A nanobody against a chytrid EF-hand protein

The surface we are looking at is mostly helical, a mix of hydrophobic and charged side chains bordered by a loop and the end of the chain. It belongs to an EF-hand domain-containing protein from Chytridiomycetes, and our nanobody covers it with its three CDR loops.

Here is the target: MTIDKAKLLSSYAVFDSHPNGMLSLAEIDKALIHIAPDVAKDKPAIMRAYKASDKHGRQGAKKADGFISKDEFEGFVENLVKYDKIYKMFQGMDKDGDKRVNFTEFEAGRKKLGLTDGNARADFDEIDKNGGGFILFDEFCAYLTQF

And here is the starting nanobody: QVQLVESGGGLVQAGGSLRLSCAASGRTFELAAMGWFRQAPGKEREIVGAIRSRRGRPYYADSVRGRVTISRDYAQNTVYLQMNSLKPEDTAVYYCAASNIGVFGFKNPDEQYDYWGQGTQVTVSS

The predicted pose of the binder on its target:
Amino acid sequence: MTIDKAKLLSSYAVFDSHPNGMLSLAEIDKALIHIAPDVAKDKPAIMRAYKASDKHGRQGAKKADGFISKDEFEGFVENLVKYDKIYKMFQGMDKDGDKRVNFTEFEAGRKKLGLTDGNARADFDEIDKNGGGFILFDEFCAYLTQF
Amino acid sequence: QVQLVESGGGLVQAGGSLRLSCAASGRTFELAAMGWFRQAPGKEREIVGAIRSRRGRPYYADSVRGRVTISRDYAQNTVYLQMNSLKPEDTAVYYCAASNIGVFGFKNPDEQYDYWGQGTQVTVSS
Repeated sequence: MTIDKAKLLSSYAVFDSHPNGMLSLAEIDKALIHIAPDVAKDKPAIMRAYKASDKHGRQGAKKADGFISKDEFEGFVENLVKYDKIYKMFQGMDKDGDKRVNFTEFEAGRKKLGLTDGNARADFDEIDKNGGGFILFDEFCAYLTQF
Repeated sequence: QVQLVESGGGLVQAGGSLRLSCAASGRTFELAAMGWFRQAPGKEREIVGAIRSRRGRPYYADSVRGRVTISRDYAQNTVYLQMNSLKPEDTAVYYCAASNIGVFGFKNPDEQYDYWGQGTQVTVSS
């Protein structure tokens, strides 16, 4: 299922409902419920895109301030599209819905993801960087975007 | 944001060789995978092969395994598909595709790959 990037980019005014050029996480959540409800429920992807883009747009100025500026918006949308795709892949493996993927779930689902150029144990151990026996969404994102 | 332009297609006799190129421009630093797909008339688009940007072995479809090589030139942001021992069955439009996620997208390439070239025709005569 593919998020409509062009629709999101053209919808800035829906996101910035108090038109001050600064988007809060609450404004993002509210806008996505109306613009892209399938994405709106993927909270981990939204949060990761929000955090990555808040820091991404800063240049020689202030630290991240918890808002997405107008000049950070395109980067936010690009990150949201990327992380939502990854989150849907993650959900497809997480059969129990406990927000983590154990080795059995990973082994069963890895072929559909194109992770067939190694073995399942080696791939899993690389993704599970903290060694907890489970793949978390953020670990999965880091692994899939490192290439 | 990213544009892909294929080149190198053409007419070649069976048993011959051809090298396709895919030049990427724009914000290429976030690309995690690039692949080659083909579509013969009346058939569904199928993967030919794919490569990840930094590591891993290239993937090749069984129908072309042993006859093709994918390589990448990072300085030129270009991916190549070297095809040898060409058969009439290889006749198709060949597409370059790219993704910012490091999976190959076997079943639903349109959902997986964000960027596509316009395609280049390869015709293999008997």

Residues are numbered sequentially along each chain, not by an antibody scheme. Every structure and binding effect here is computed, and would still need confirming by experiment. Each step modifies the best design so far, which we call the incumbent.

Step 1. We begin with Arg55Phe and Gly102Arg. Arg55, in CDR2, forms a salt bridge with target Glu126, while Gly102, in CDR3, makes a backbone hydrogen bond with target Leu144. The pair is predicted to be damaging. No reliable pose emerges, so we cannot tell whether lost charge or added bulk is responsible.

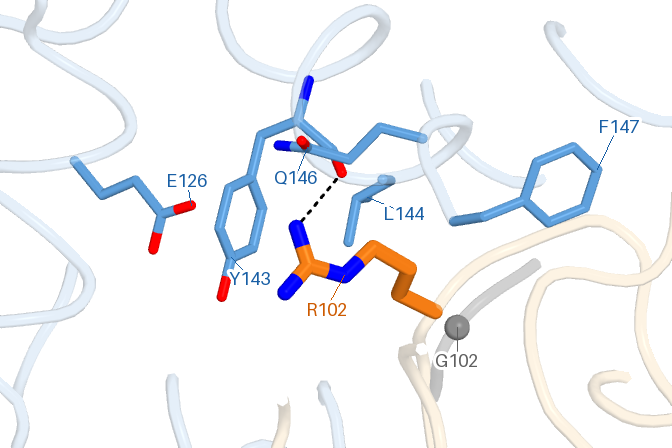
Gly102Arg near target Tyr143, Leu144 and Phe147, with the old residue gray, the new one orange and the target blue. The close-ups each come from a single predicted structure, whose polar contacts are dashed; only those that persist from model to model count as bonds in the text.

Step 2. Arg57Lys and Glu111Asp change residues that only graze the target, the first at Asp117, the second at Thr2 and Lys85. They are predicted to be tolerated, without gain, and the incumbent stays. Asp111 hydrogen-bonds to target Thr2; keeping both charges probably limits the effect.

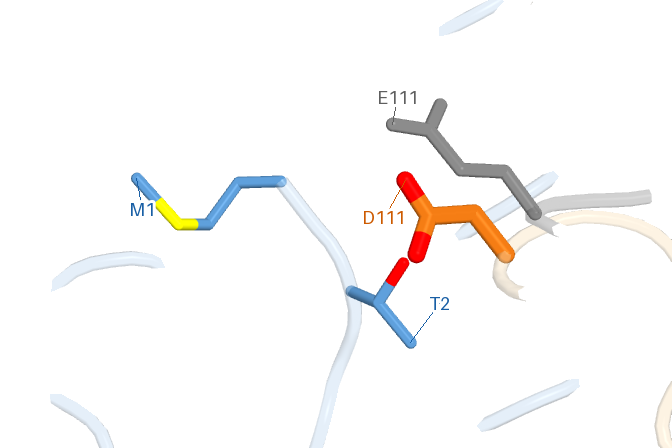
Glu111Asp beside target Met1 and Thr2.

Step 3. In CDR3 we try Phe104Arg and Tyr115Gln. The phenylalanine brushes target Leu113 and Gly114, and the tyrosine brushes target Lys5. This is expected to hurt badly. The nanobody can no longer be placed with confidence, perhaps because one or both rings support the loop's shape.

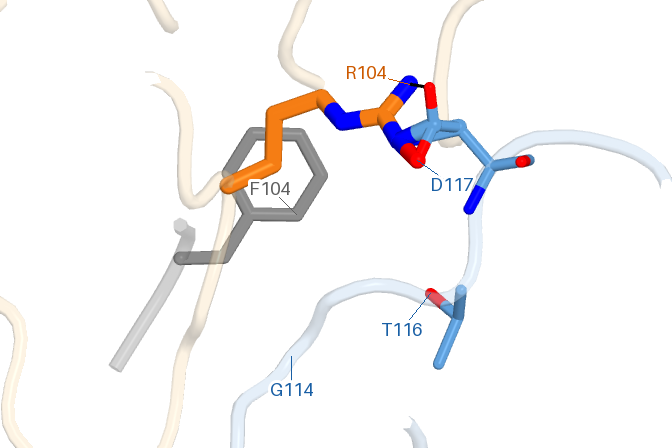
Phe104Arg with target Gly114, Thr116 and Asp117.

Step 4. Next come Pro58Thr and Asp114Leu. Pro58, in CDR2, has no lasting contact, while Asp114, in CDR3, pairs with target Lys85. The combination is predicted to be advantageous, and we keep both. That salt bridge goes, and the new residues hardly meet the target, but binder Arg54 gains a salt bridge to target Glu126 and contact with Tyr143. The benefit may therefore be indirect.

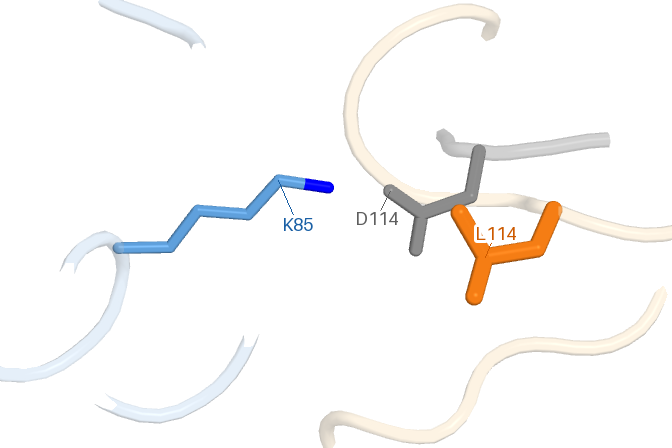
Asp114Leu next to target Lys85.

Step 5. Arg55Asp reverses the charge of a residue salt-bridged to target Glu126. It is expected to help, and joins the incumbent. Asp55 has no steady partner, but neighbouring Arg54 now reaches the target's Gln146 backbone and Phe147 ring. Although some other contacts disappear, removing an adjacent positive charge may let Arg54 settle better.

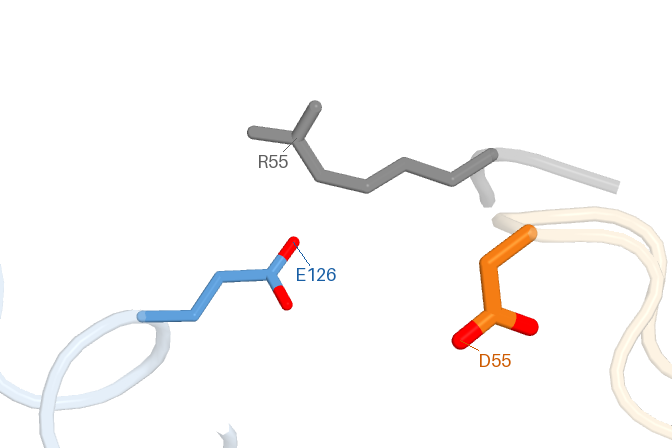
Arg55Asp with target Glu126.

Step 6. Now consider Gly102Ile with Glu111Ile. The glycine bonds to the backbone of target Leu144, and the glutamate by now hydrogen-bonds to target Thr2 and, through its backbone, Lys85. These replacements are predicted to be severely damaging. Without a dependable pose, crowding at 102 and lost polarity at 111 both remain plausible causes.

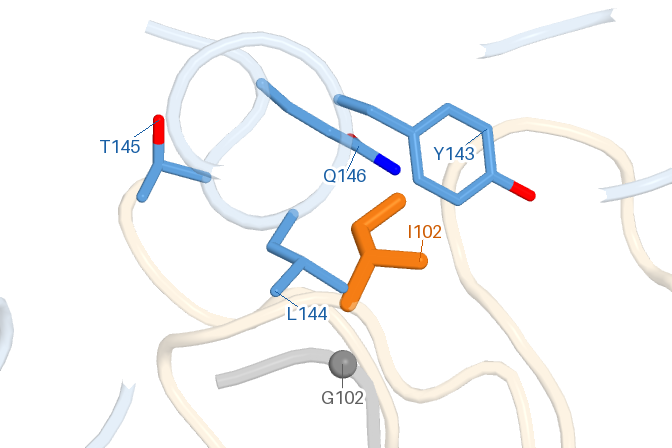
Gly102Ile alongside target Tyr143 through Gln146.

Step 7. Asp55Arg and Thr58Pro restore two starting residues; Asp55 has no steady contact, and Thr58 skims target Asp117. The reversal is expected to hurt. Arg55 reclaims target Glu126 but sits near target Lys129, and binder Arg54 loses its hold on Glu126 and Tyr143. Arg54 had those contacts alongside Arg55 in step 4, which suggests that Thr58 helps position it.

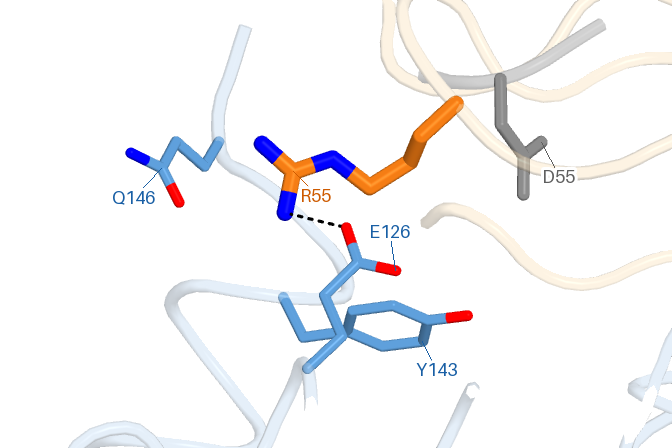
Asp55Arg with target Glu126, Tyr143 and Gln146.

Step 8. Val103Ala trims a CDR3 side chain nestled against target Met89, Leu113 and Leu144. Trimming is predicted to be damaging. Alanine makes only glancing contact with the nearby leucines, and probably leaves this hydrophobic patch underfilled.

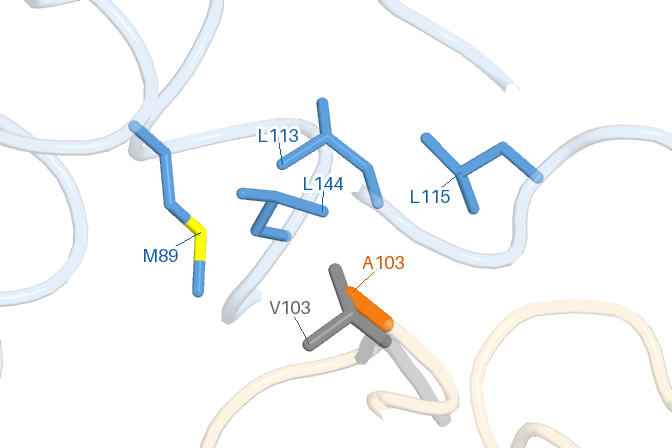
Val103Ala among target Met89, Leu113, Leu115 and Leu144.

Step 9. Gly102Phe comes with Phe106Ser. The glycine holds the backbone of target Leu144, and Phe106 rests on target Lys112 and Gly114. Together they are expected to hurt greatly. Phe102 keeps the hydrogen bond and meets target Tyr143, but Ser106 scarcely reaches the target and the pose moves. Adding one ring or removing the other could be the cause.

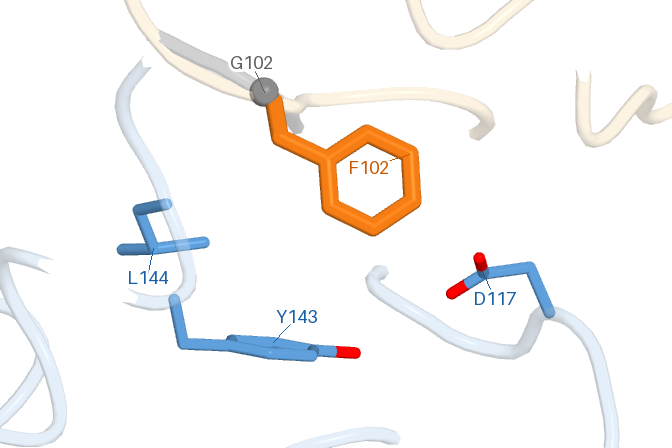
Gly102Phe near target Asp117, Tyr143 and Leu144.

Step 10. Glu111Phe changes only the residue bonded to target Thr2 and Lys85. It is predicted to be strongly damaging. The backbone bond to Lys85 survives, but Thr2 is released, the nanobody shifts, and its Val103 leaves target Leu113. A large nonpolar ring seems ill suited to this polar spot.

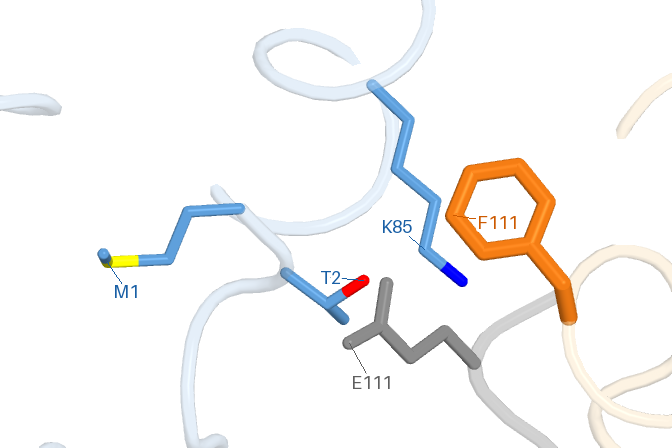
Glu111Phe with target Met1, Thr2 and Lys85.

Step 11. Ala32Trp and Val103Ile enlarge two residues. Ala32, in CDR1, lies against target Phe147, and Val103 against target Met89, Leu113 and Leu144. We expect the pair to hurt a great deal. Tryptophan spreads over target Thr145 to Phe147, while binder Arg54 loses Phe147 and isoleucine misses Leu113. Either site may have little room to spare.

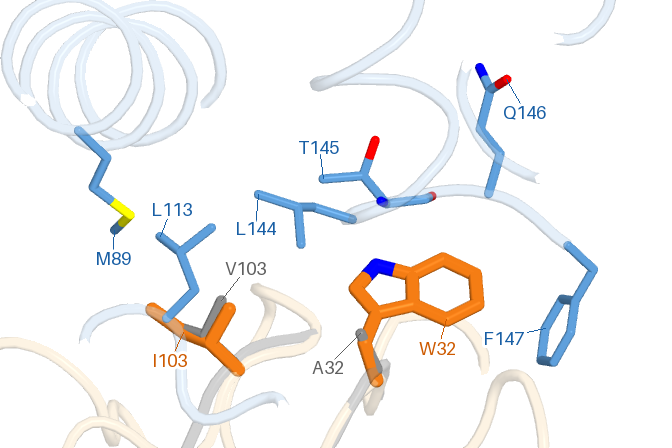
Val103Ile and Ala32Trp with target Met89, Leu113 and Leu144 through Phe147.

Step 12. Phe106Trp enlarges the ring lying on target Lys112 and Gly114. This is predicted to be damaging. Tryptophan contacts target Met89, Lys112 and Leu113, and new interactions appear elsewhere, so the contacts do not explain the result.

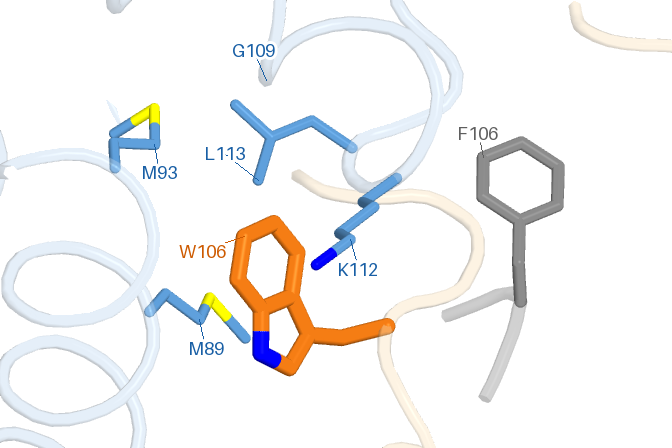
Phe106Trp near target Met89, Lys112 and Leu113, with the old binder laid onto the new pose.

Step 13. Leu31Val and Thr58Asp alter residues in light contact with target Phe147 and Asp117, respectively. The two are expected to hurt. Both contacts stay light; repulsion between Asp58 and target Asp117 is possible, but we cannot separate it from the shorter side chain in CDR1.

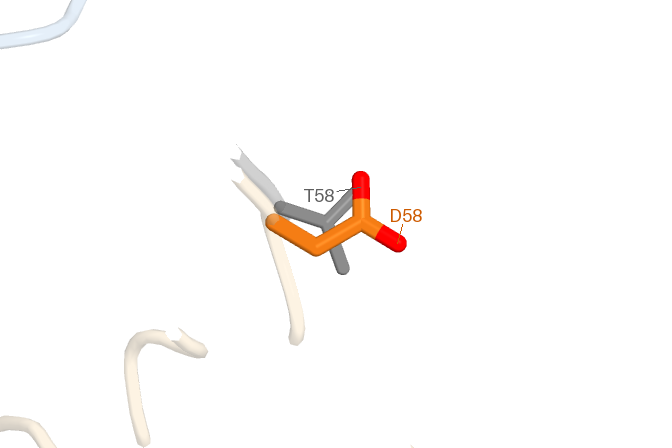
Thr58Asp, with no target residue close enough to draw.

Step 14. Ser53Arg and Gly102Arg put arginines where serine leans on target Phe147 and glycine bonds to target Leu144. The result is predicted to be very damaging. No trustworthy pose is found, possibly because long side chains cannot fit so close to the target's tail.

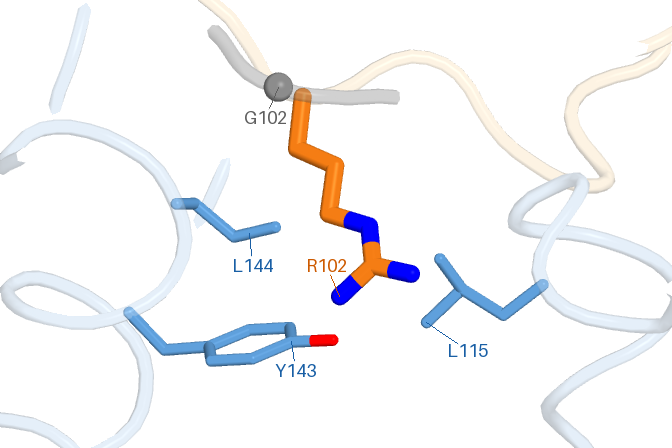
Gly102Arg laid onto the earlier design's pose, near target Leu115, Tyr143 and Leu144.

Step 15. Val103Pro returns us to the valine on target Met89, Leu113 and Leu144. Proline is expected to hurt severely. It only grazes target Leu113 and Leu115, the pose changes, and binder Ala32 and Ser53 leave target Phe147. Its constrained backbone probably distorts CDR3 as well as filling the patch poorly.

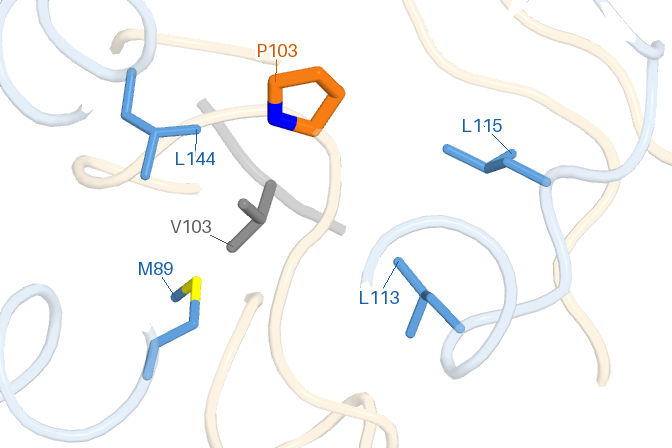
Val103Pro among target Met89, Leu113, Leu115 and Leu144.

Step 16. Here we pair Phe106Val with Gln112Phe, both in CDR3. Phe106 sits on target Lys112 and Gly114, while Gln112 just reaches target Lys85 and Met89. This is predicted to be advantageous, and both are carried forward. Val106 has no steady contact and binder Glu111 loses its bond to target Thr2, but Phe112 presses against Met89. Aromatic rings suit methionine, which may outweigh those losses.

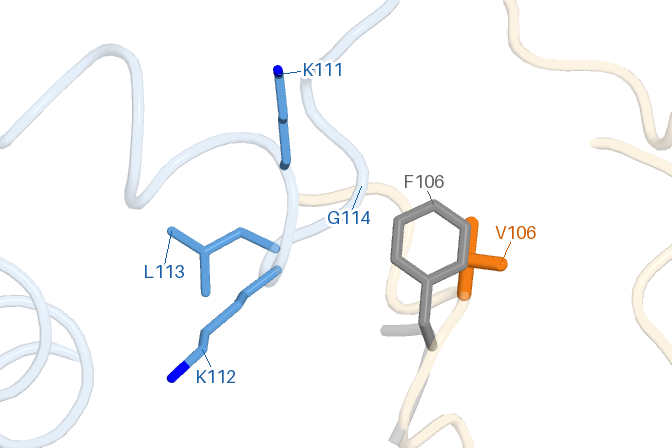
Phe106Val beside target Lys111 through Gly114.

Step 17. Phe112Asp exchanges that ring on target Met89 for a carboxylate. The exchange is expected to hurt. Aspartate makes only faint contact with target Lys85 and Met89, supporting the idea that hydrophobic packing matters here.

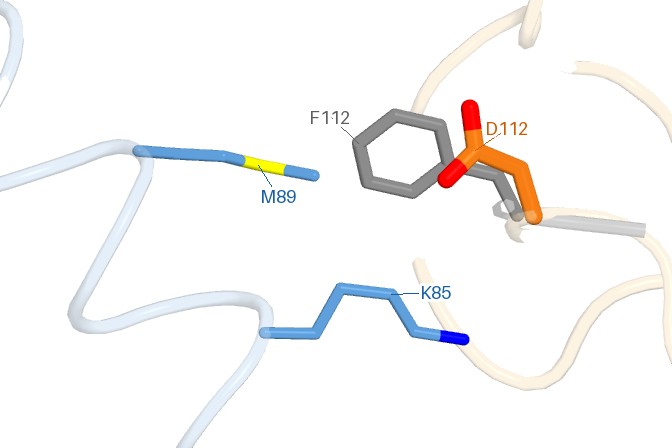
Phe112Asp with target Lys85 and Met89.

The best design overall comes from step 16. It carries Arg55Asp, Pro58Thr, Phe106Val, Gln112Phe and Asp114Leu, has a confidently modelled interface, and is predicted to be far better than the start.

Its sequence is: QVQLVESGGGLVQAGGSLRLSCAASGRTFELAAMGWFRQAPGKEREIVGAIRSRDGRTYYADSVRGRVTISRDYAQNTVYLQMNSLKPEDTAVYYCAASNIGVFGVKNPDEFYLYWGQGTQVTVSS

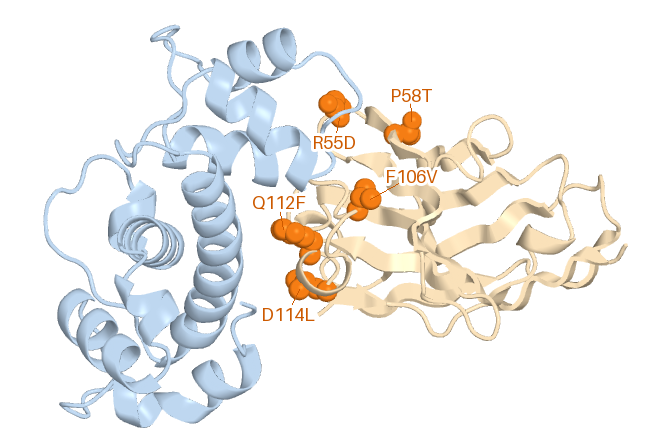
The final complex, with the target pale blue, the binder pale orange and side chains that differ from the start as orange spheres.

So what does this target want? The predictions favor a closely fitted CDR3: hydrophobic Ile101 against target Lys82, Lys85, Ile86 and Leu144, glycine at 102 bonded to the Leu144 backbone, valine at 103, and an aromatic ring at 112 on target Met89. At binder position 111, they favor an acidic side chain.

Around that core, they favor arginines facing acids, with binder Arg27, Arg54 and Arg57 meeting target Glu78, Glu126 and Asp123. Binder Arg52 and Arg54 hold target Tyr143, and small Ala32 and Ser53 lie against target Phe147. Aspartate at 55 and threonine at 58 appear to support this arrangement indirectly.

The predictions disfavor alanine or proline at 103, phenylalanine at 111, tryptophan at 106, aspartate at 112 and arginine at 55, despite its salt bridge. Bulk at 102 also looks best avoided, although it is only ever tested alongside another replacement.